The binder covers a surface of a peptidylprolyl isomerase from Leotiomyceta that is built largely from loops, with aromatic and aliphatic side chains lying among charged groups and exposed backbone.

Target sequence: MGVTKQLISPGNGTDKPKQGDTITMEYTGTLYDQNAPDNKGKQFDSSVGRGDFQTKIGVGQVIRGWDEGVLSADGGMTLGEKCRLTITGDYAYGSRGFPGLIPPNATLVFDVQLKGINSKMM

The binder is a helical minibinder of 69 residues, and its starting sequence is: SAEERVEYYREMLEEKKRLHEEGPDLVDREEVRQLYAAAVAYAFRLSSNKKLYREMEEIAEEFKEILEQ

Every structure and effect described here is computed, and none has been confirmed by experiment. Each trial mutates the current lead, meaning the best binder so far, which at first is the starting design.

What follows from A37->S, where the alanine in the binder's second helix rests against target V62 and I63?

Result: The rank is about the same, and alanine stays. Serine keeps both contacts and hydrogen bonds to the backbone of target G60 and V62, perhaps only repaying the cost of burying its hydroxyl.

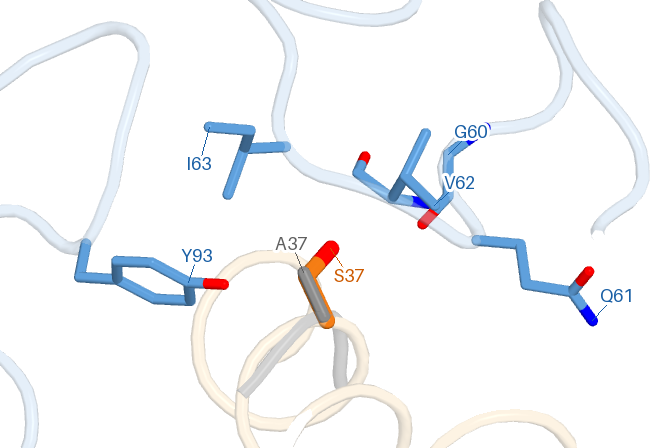
A37->S near target G60, V62 and I63, with the old side chain gray, the new one orange and target residues blue. Only one of the repeated predictions is pictured each time, with dashes for its possible hydrogen bonds; a bond that most other predictions lack is treated as absent in the text.

How does Q34->S fare, given that this second-helix glutamine hydrogen bonds to the backbone of target D90 and lies against Y93?

Result: It ranks far worse, and no reliable complex is predicted. Serine is probably too short to reach the same backbone.

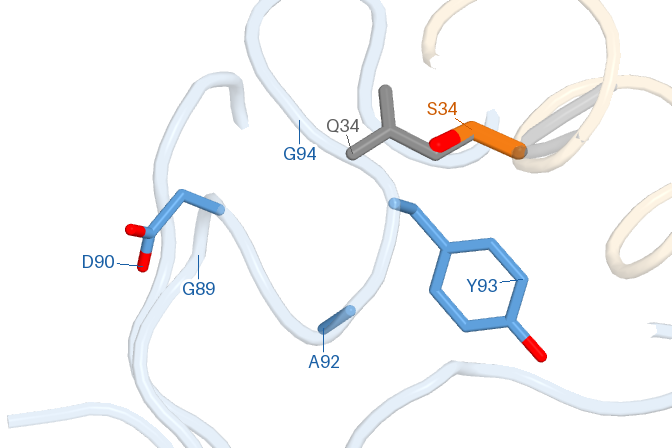
Q34->S laid onto the earlier pose, near target D90 and Y93.

In the first helix, Y8 leans on target P99. What does Y8->R do?

Result: Predicted binding is much weaker, with the binder's placement uncertain. Aromatic rings stack well on proline, and flexible arginine may be a poor substitute.

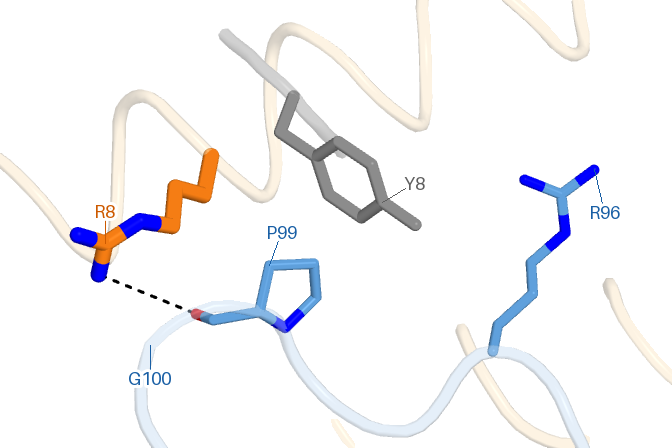
Y8->R beside target R96 and P99.

Binder F44, late in the second helix, nestles among target Y27, S47, R50 and F53, with a backbone hydrogen bond to R50. What about F44->M?

Result: The mutation is computed to be strongly unfavorable and gives no dependable pose. Methionine is also hydrophobic, so the site seems to need the ring's shape.

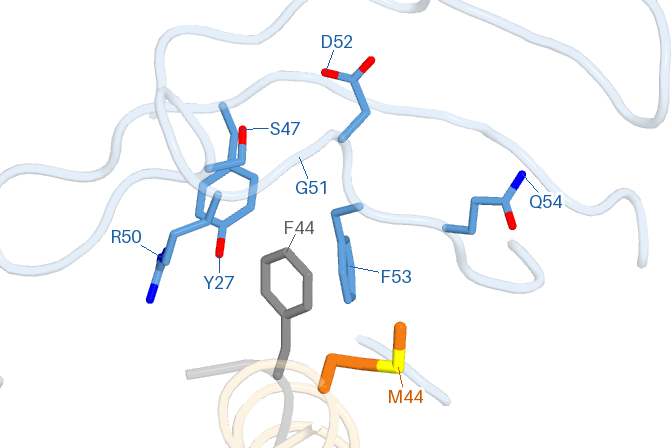
F44->M among target Y27, R50 and F53.

Next door, binder R45 forms a salt bridge with target D45, touches target L101 and hydrogen bonds to the backbone of target F44. How does R45->Y compare?

Result: This variant ranks far worse and cannot be placed with confidence. Losing the positive charge opposite the aspartate is a likely cause.

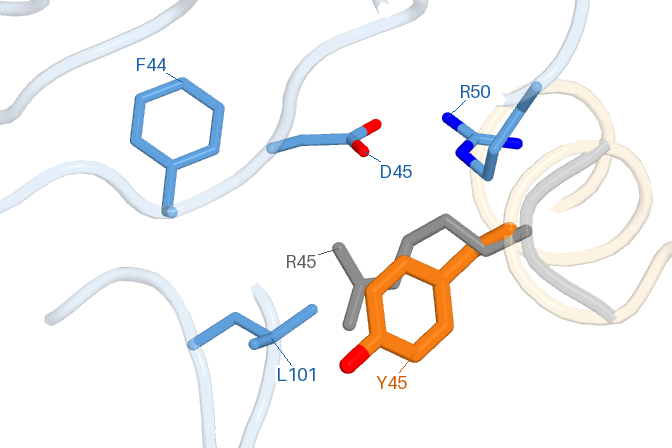
R45->Y near target F44, D45 and L101.

What happens with Y9->K/L35->Q/R45->W, where first-helix Y9 grazes target F98 and P99, second-helix L35 rests on target R96, and R45 pairs with target D45?

Result: Predicted binding is much weaker, and the bound arrangement is unresolved. The lost salt bridge may contribute again, but the mutations cannot be judged separately.

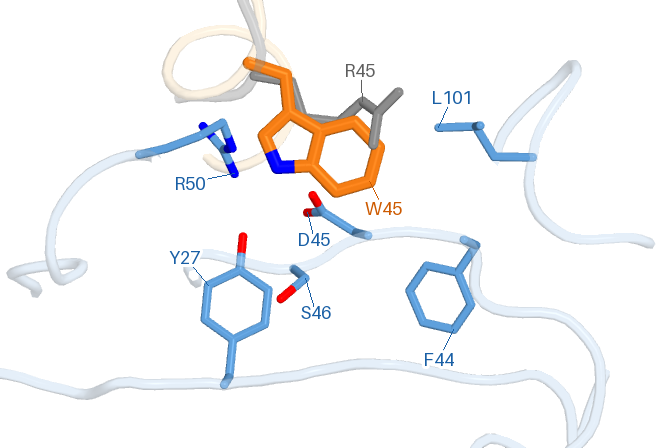
R45->W laid onto the earlier pose, near target D45 and L101.

Second-helix E30 only brushes target D90. What comes of reversing its charge with E30->R?

Result: The change is computed to be highly unfavorable, leaving no trustworthy pose. So faint a contact does not explain this, although repulsion from nearby target R64 is possible.

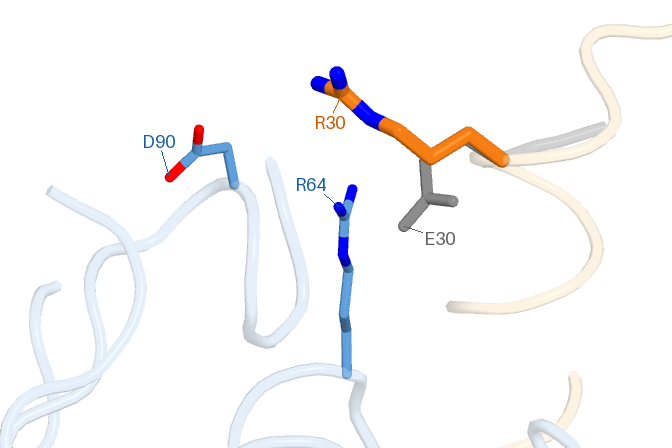
E30->R laid onto the earlier pose, near target R64 and D90.

Y36, in the second helix, lies against target G60 and Q61 and hydrogen bonds to the latter. How does Y36->R fare?

Result: It ranks far better and becomes the current lead. Arginine keeps the packing and hydrogen bonds to the backbone of target V59 and G60, while binder F44 gains contact with target D52. A long side chain rich in hydrogen bond donors probably suits this loop's carbonyls.

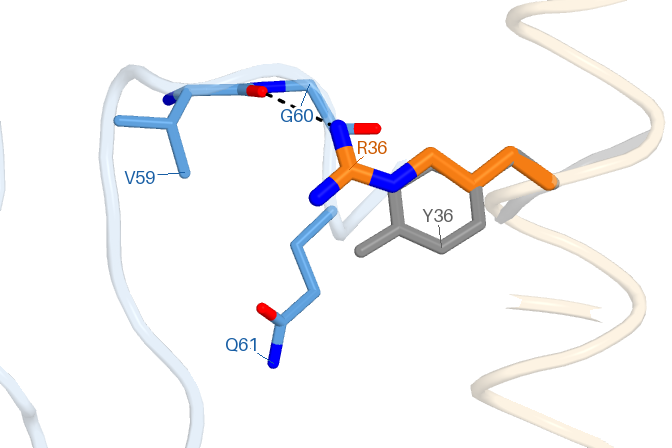
Y36->R beside target V59, G60 and Q61.

What is the effect of E4->A/R5->L/S47->K? In the first helix, R5 hydrogen bonds to the backbone of target P99, while E4 and the binder's loop residue S47 make no lasting target contact.

Result: Predicted binding is stronger, and all three mutations enter the current lead. L5 settles against target F98 and P99, while A4 and K47 have no steady partner. Hydrophobic packing is a plausible reason, though the trial does not isolate it.

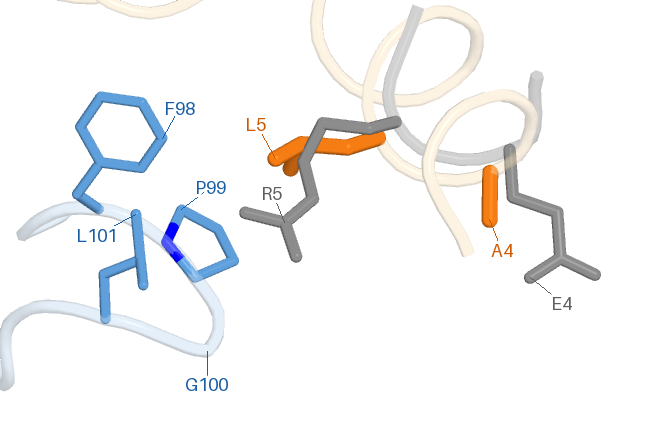
R5->L and E4->A with target F98 and P99.

Where does L5->H/R33->Y/R36->K rank? L5 covers target F98 and P99, and R36 bonds to the backbone of target V59 and G60. Second-helix R33 meets the target through a salt bridge to D67, packing on R64 and a hydrogen bond to the V62 backbone.

Result: It ranks far worse. H5 hydrogen bonds to the backbone of target P99, Y33 only rests on target G60, and K36 keeps the bond to target G60 but not V59. The missing salt bridge and backbone bonds may share the blame.

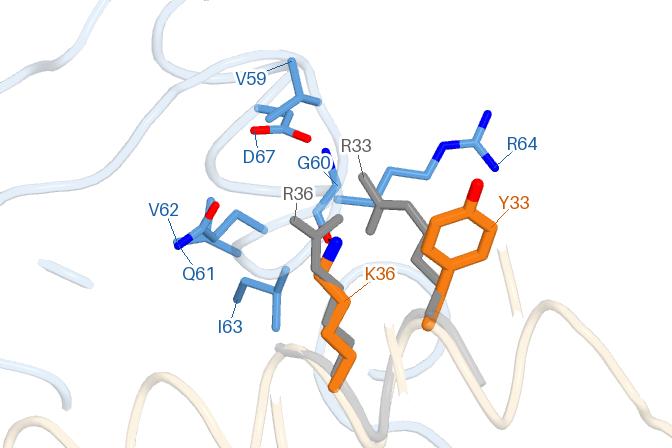
R33->Y and R36->K near target V59, G60, R64 and D67.

What does L35->A do to a design whose leucine lies against target R96?

Result: Predicted binding hardly changes, and leucine is retained. Alanine loses the contact, but target R96 gains packing from binder M12 and a salt bridge from binder E15, which may compensate.

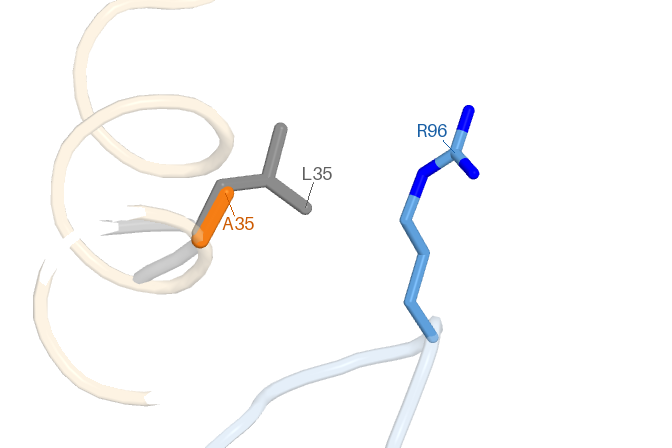
L35->A beside target R96.

How does R45->E fare, replacing the arginine that engages target F44, D45 and L101?

Result: The reversal is computed to be strongly unfavorable. Glutamate gives up those contacts and merely grazes target R50, probably repelled by target D45.

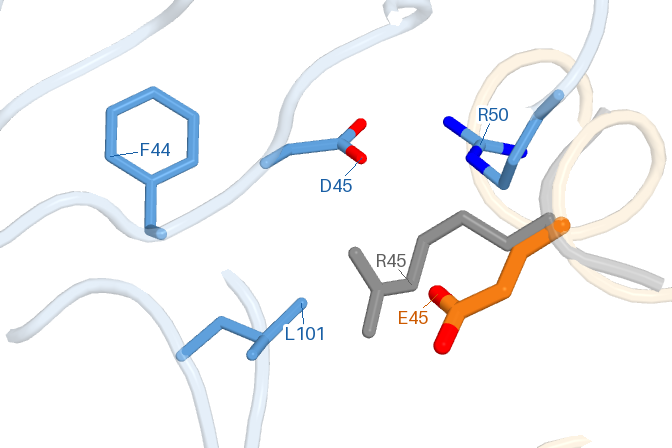
R45->E near target D45 and R50.

Second-helix Y42 sits against target F98. What follows from Y42->L?

Result: The variant ranks better and takes over as the current lead. Leucine touches the same phenylalanine, so the contacts do not explain the gain, though a smaller nonpolar group may fit more easily.

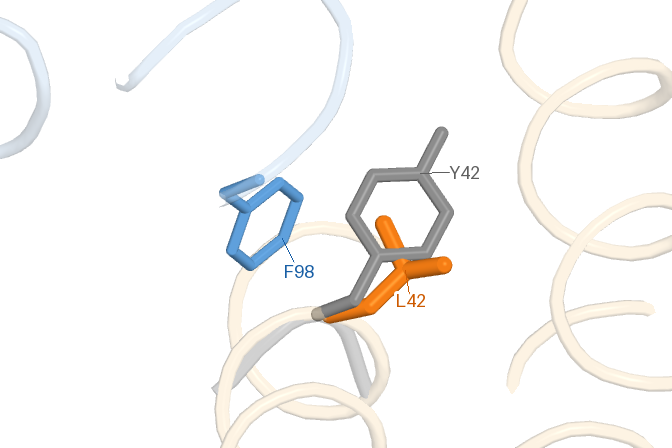
Y42->L beside target F98.

What about E30->H/E31->R/F44->M, all in the second helix? E30 brushes target D90, E31 forms a salt bridge with target R96, and F44 occupies the site around target Y27 and F53.

Result: Predicted binding is far weaker, with no reliable placement. F44->M was already unfavorable alone, and an arginine facing target R96 may add repulsion.

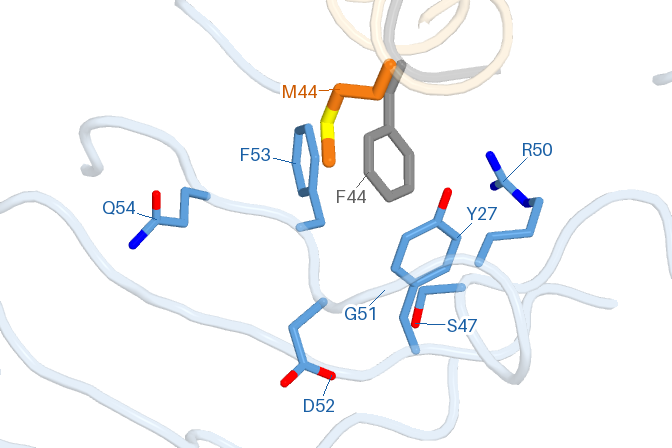
F44->M laid onto the earlier pose, among target Y27, R50 and F53.

How does E31->M compare, given that the glutamate both lies against target R96 and pairs with its charge?

Result: It ranks about level and is not kept. Methionine still touches target R96, but the salt bridge goes, as does a hydrogen bond from binder Y8 to that arginine. These polar contacts seem to add little on balance.

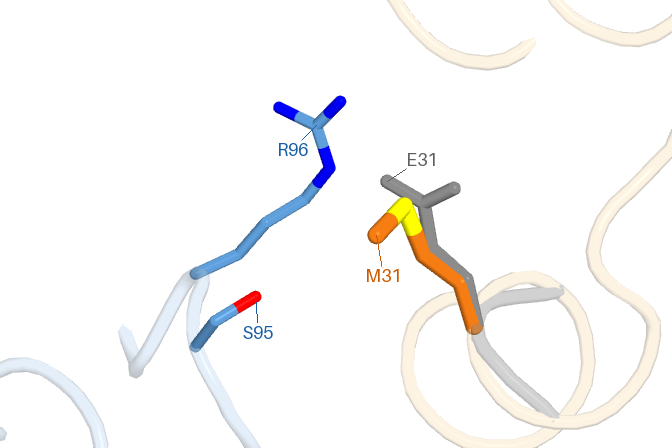
E31->M near target S95 and R96.

First-helix M12 makes only glancing contact with target R96. What does M12->Q bring?

Result: The mutation is computed to be roughly neutral, so the current lead stands. Glutamine hydrogen bonds to target R96, and binder Y8 now rests on that residue too. The new bond may simply replace one with water.

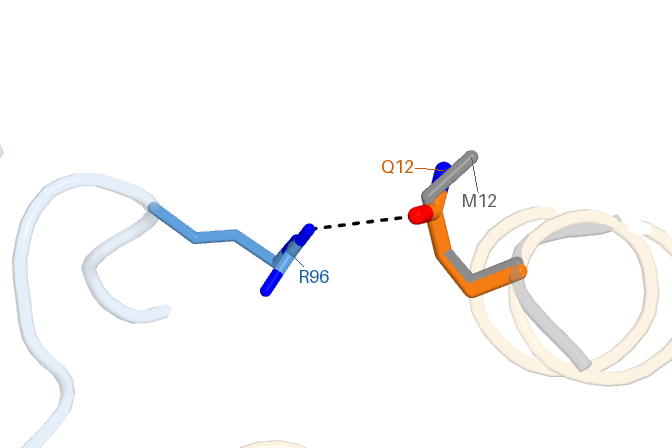
M12->Q beside target R96.

What happens when E30->D shortens the side chain that skims target D90?

Result: Predicted binding is about the same, and glutamate stays. Aspartate has no steady target contact. Set beside E30->R, this suggests that charge matters more here than reach.

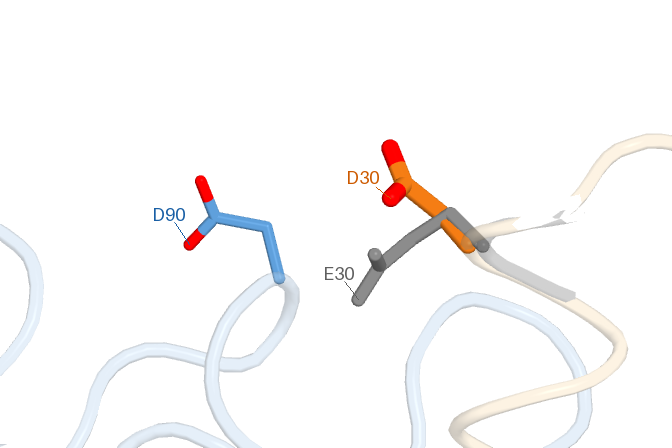
E30->D near target D90.

Where does R36->Y/A41->T/F44->P rank? R36 bonds to the backbone of target V59 and G60, second-helix A41 lightly touches target Y93 and F98, and F44 sits among target Y27, S47, R50, D52 and F53.

Result: It ranks far worse. T41 meets target D45 and F98 and hydrogen bonds to target Y93, but Y36 touches only target Q61, and P44 only target R50. Binder R33 gains contact with target G60, while Q34 loses its backbone bond, and V40 and R45 lose packing on target Q61 and D45 respectively. Undoing the arginine and replacing a ring with helix-disrupting proline probably both cost something, and threonine's own effect is unknown.

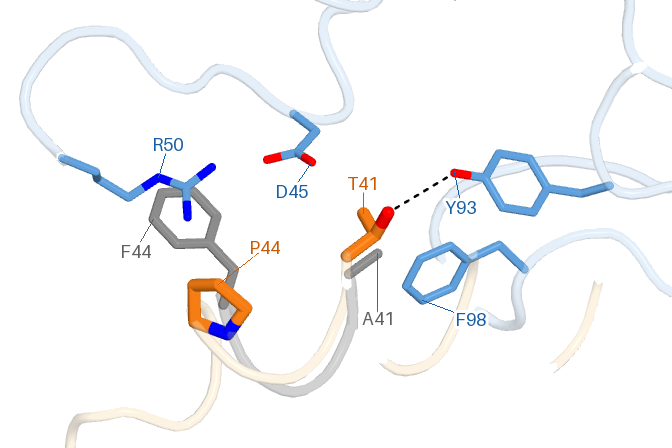
F44->P and A41->T near target D45, R50, Y93 and F98, with the old binder laid onto the new pose.

The best design overall carries E4->A/R5->L/Y36->R/Y42->L/S47->K. It ranks far better than the start and has a confidently predicted interface, in which binder K47 also hydrogen bonds to the backbone of target R50.

Its sequence is: SAEALVEYYREMLEEKKRLHEEGPDLVDREEVRQLRAAAVALAFRLKSNKKLYREMEEIAEEFKEILEQ

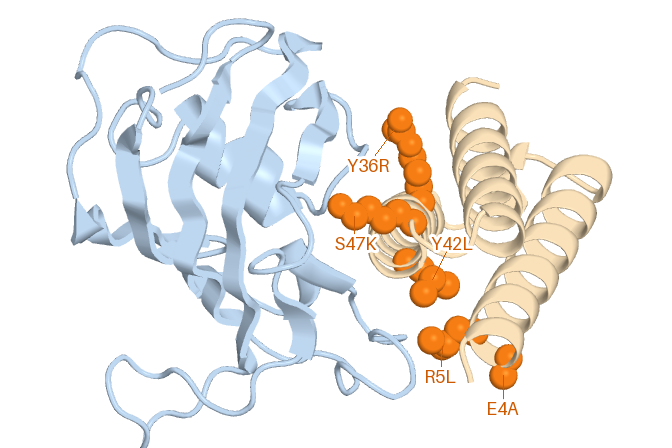
The whole final complex, with the target pale blue, the binder pale orange and side chains that differ from the start as orange spheres.

For this target, the predictions favor a second helix that combines long polar side chains with close nonpolar packing. They favor arginine at 36 for the backbone of target V59 and G60, glutamine at 34 for the backbone of target D90, phenylalanine at 44 beside target Y27 and F53, and arginine at 45 opposite target D45. Around target F98 and P99, they favor tyrosine at 8 and leucine at 42. Leucine at 5 and arginine at 33 also look useful, though they were tested only in combinations.

Binder positions 12, 31, 35 and 37 each tolerate a substitution, and added hydrogen bonds at 12 and 37 bring no predicted gain. The changes to avoid, by these predictions, are shortening Q34, removing the ring at 8 or 44, giving up the positive charge at 45 and placing arginine at 30.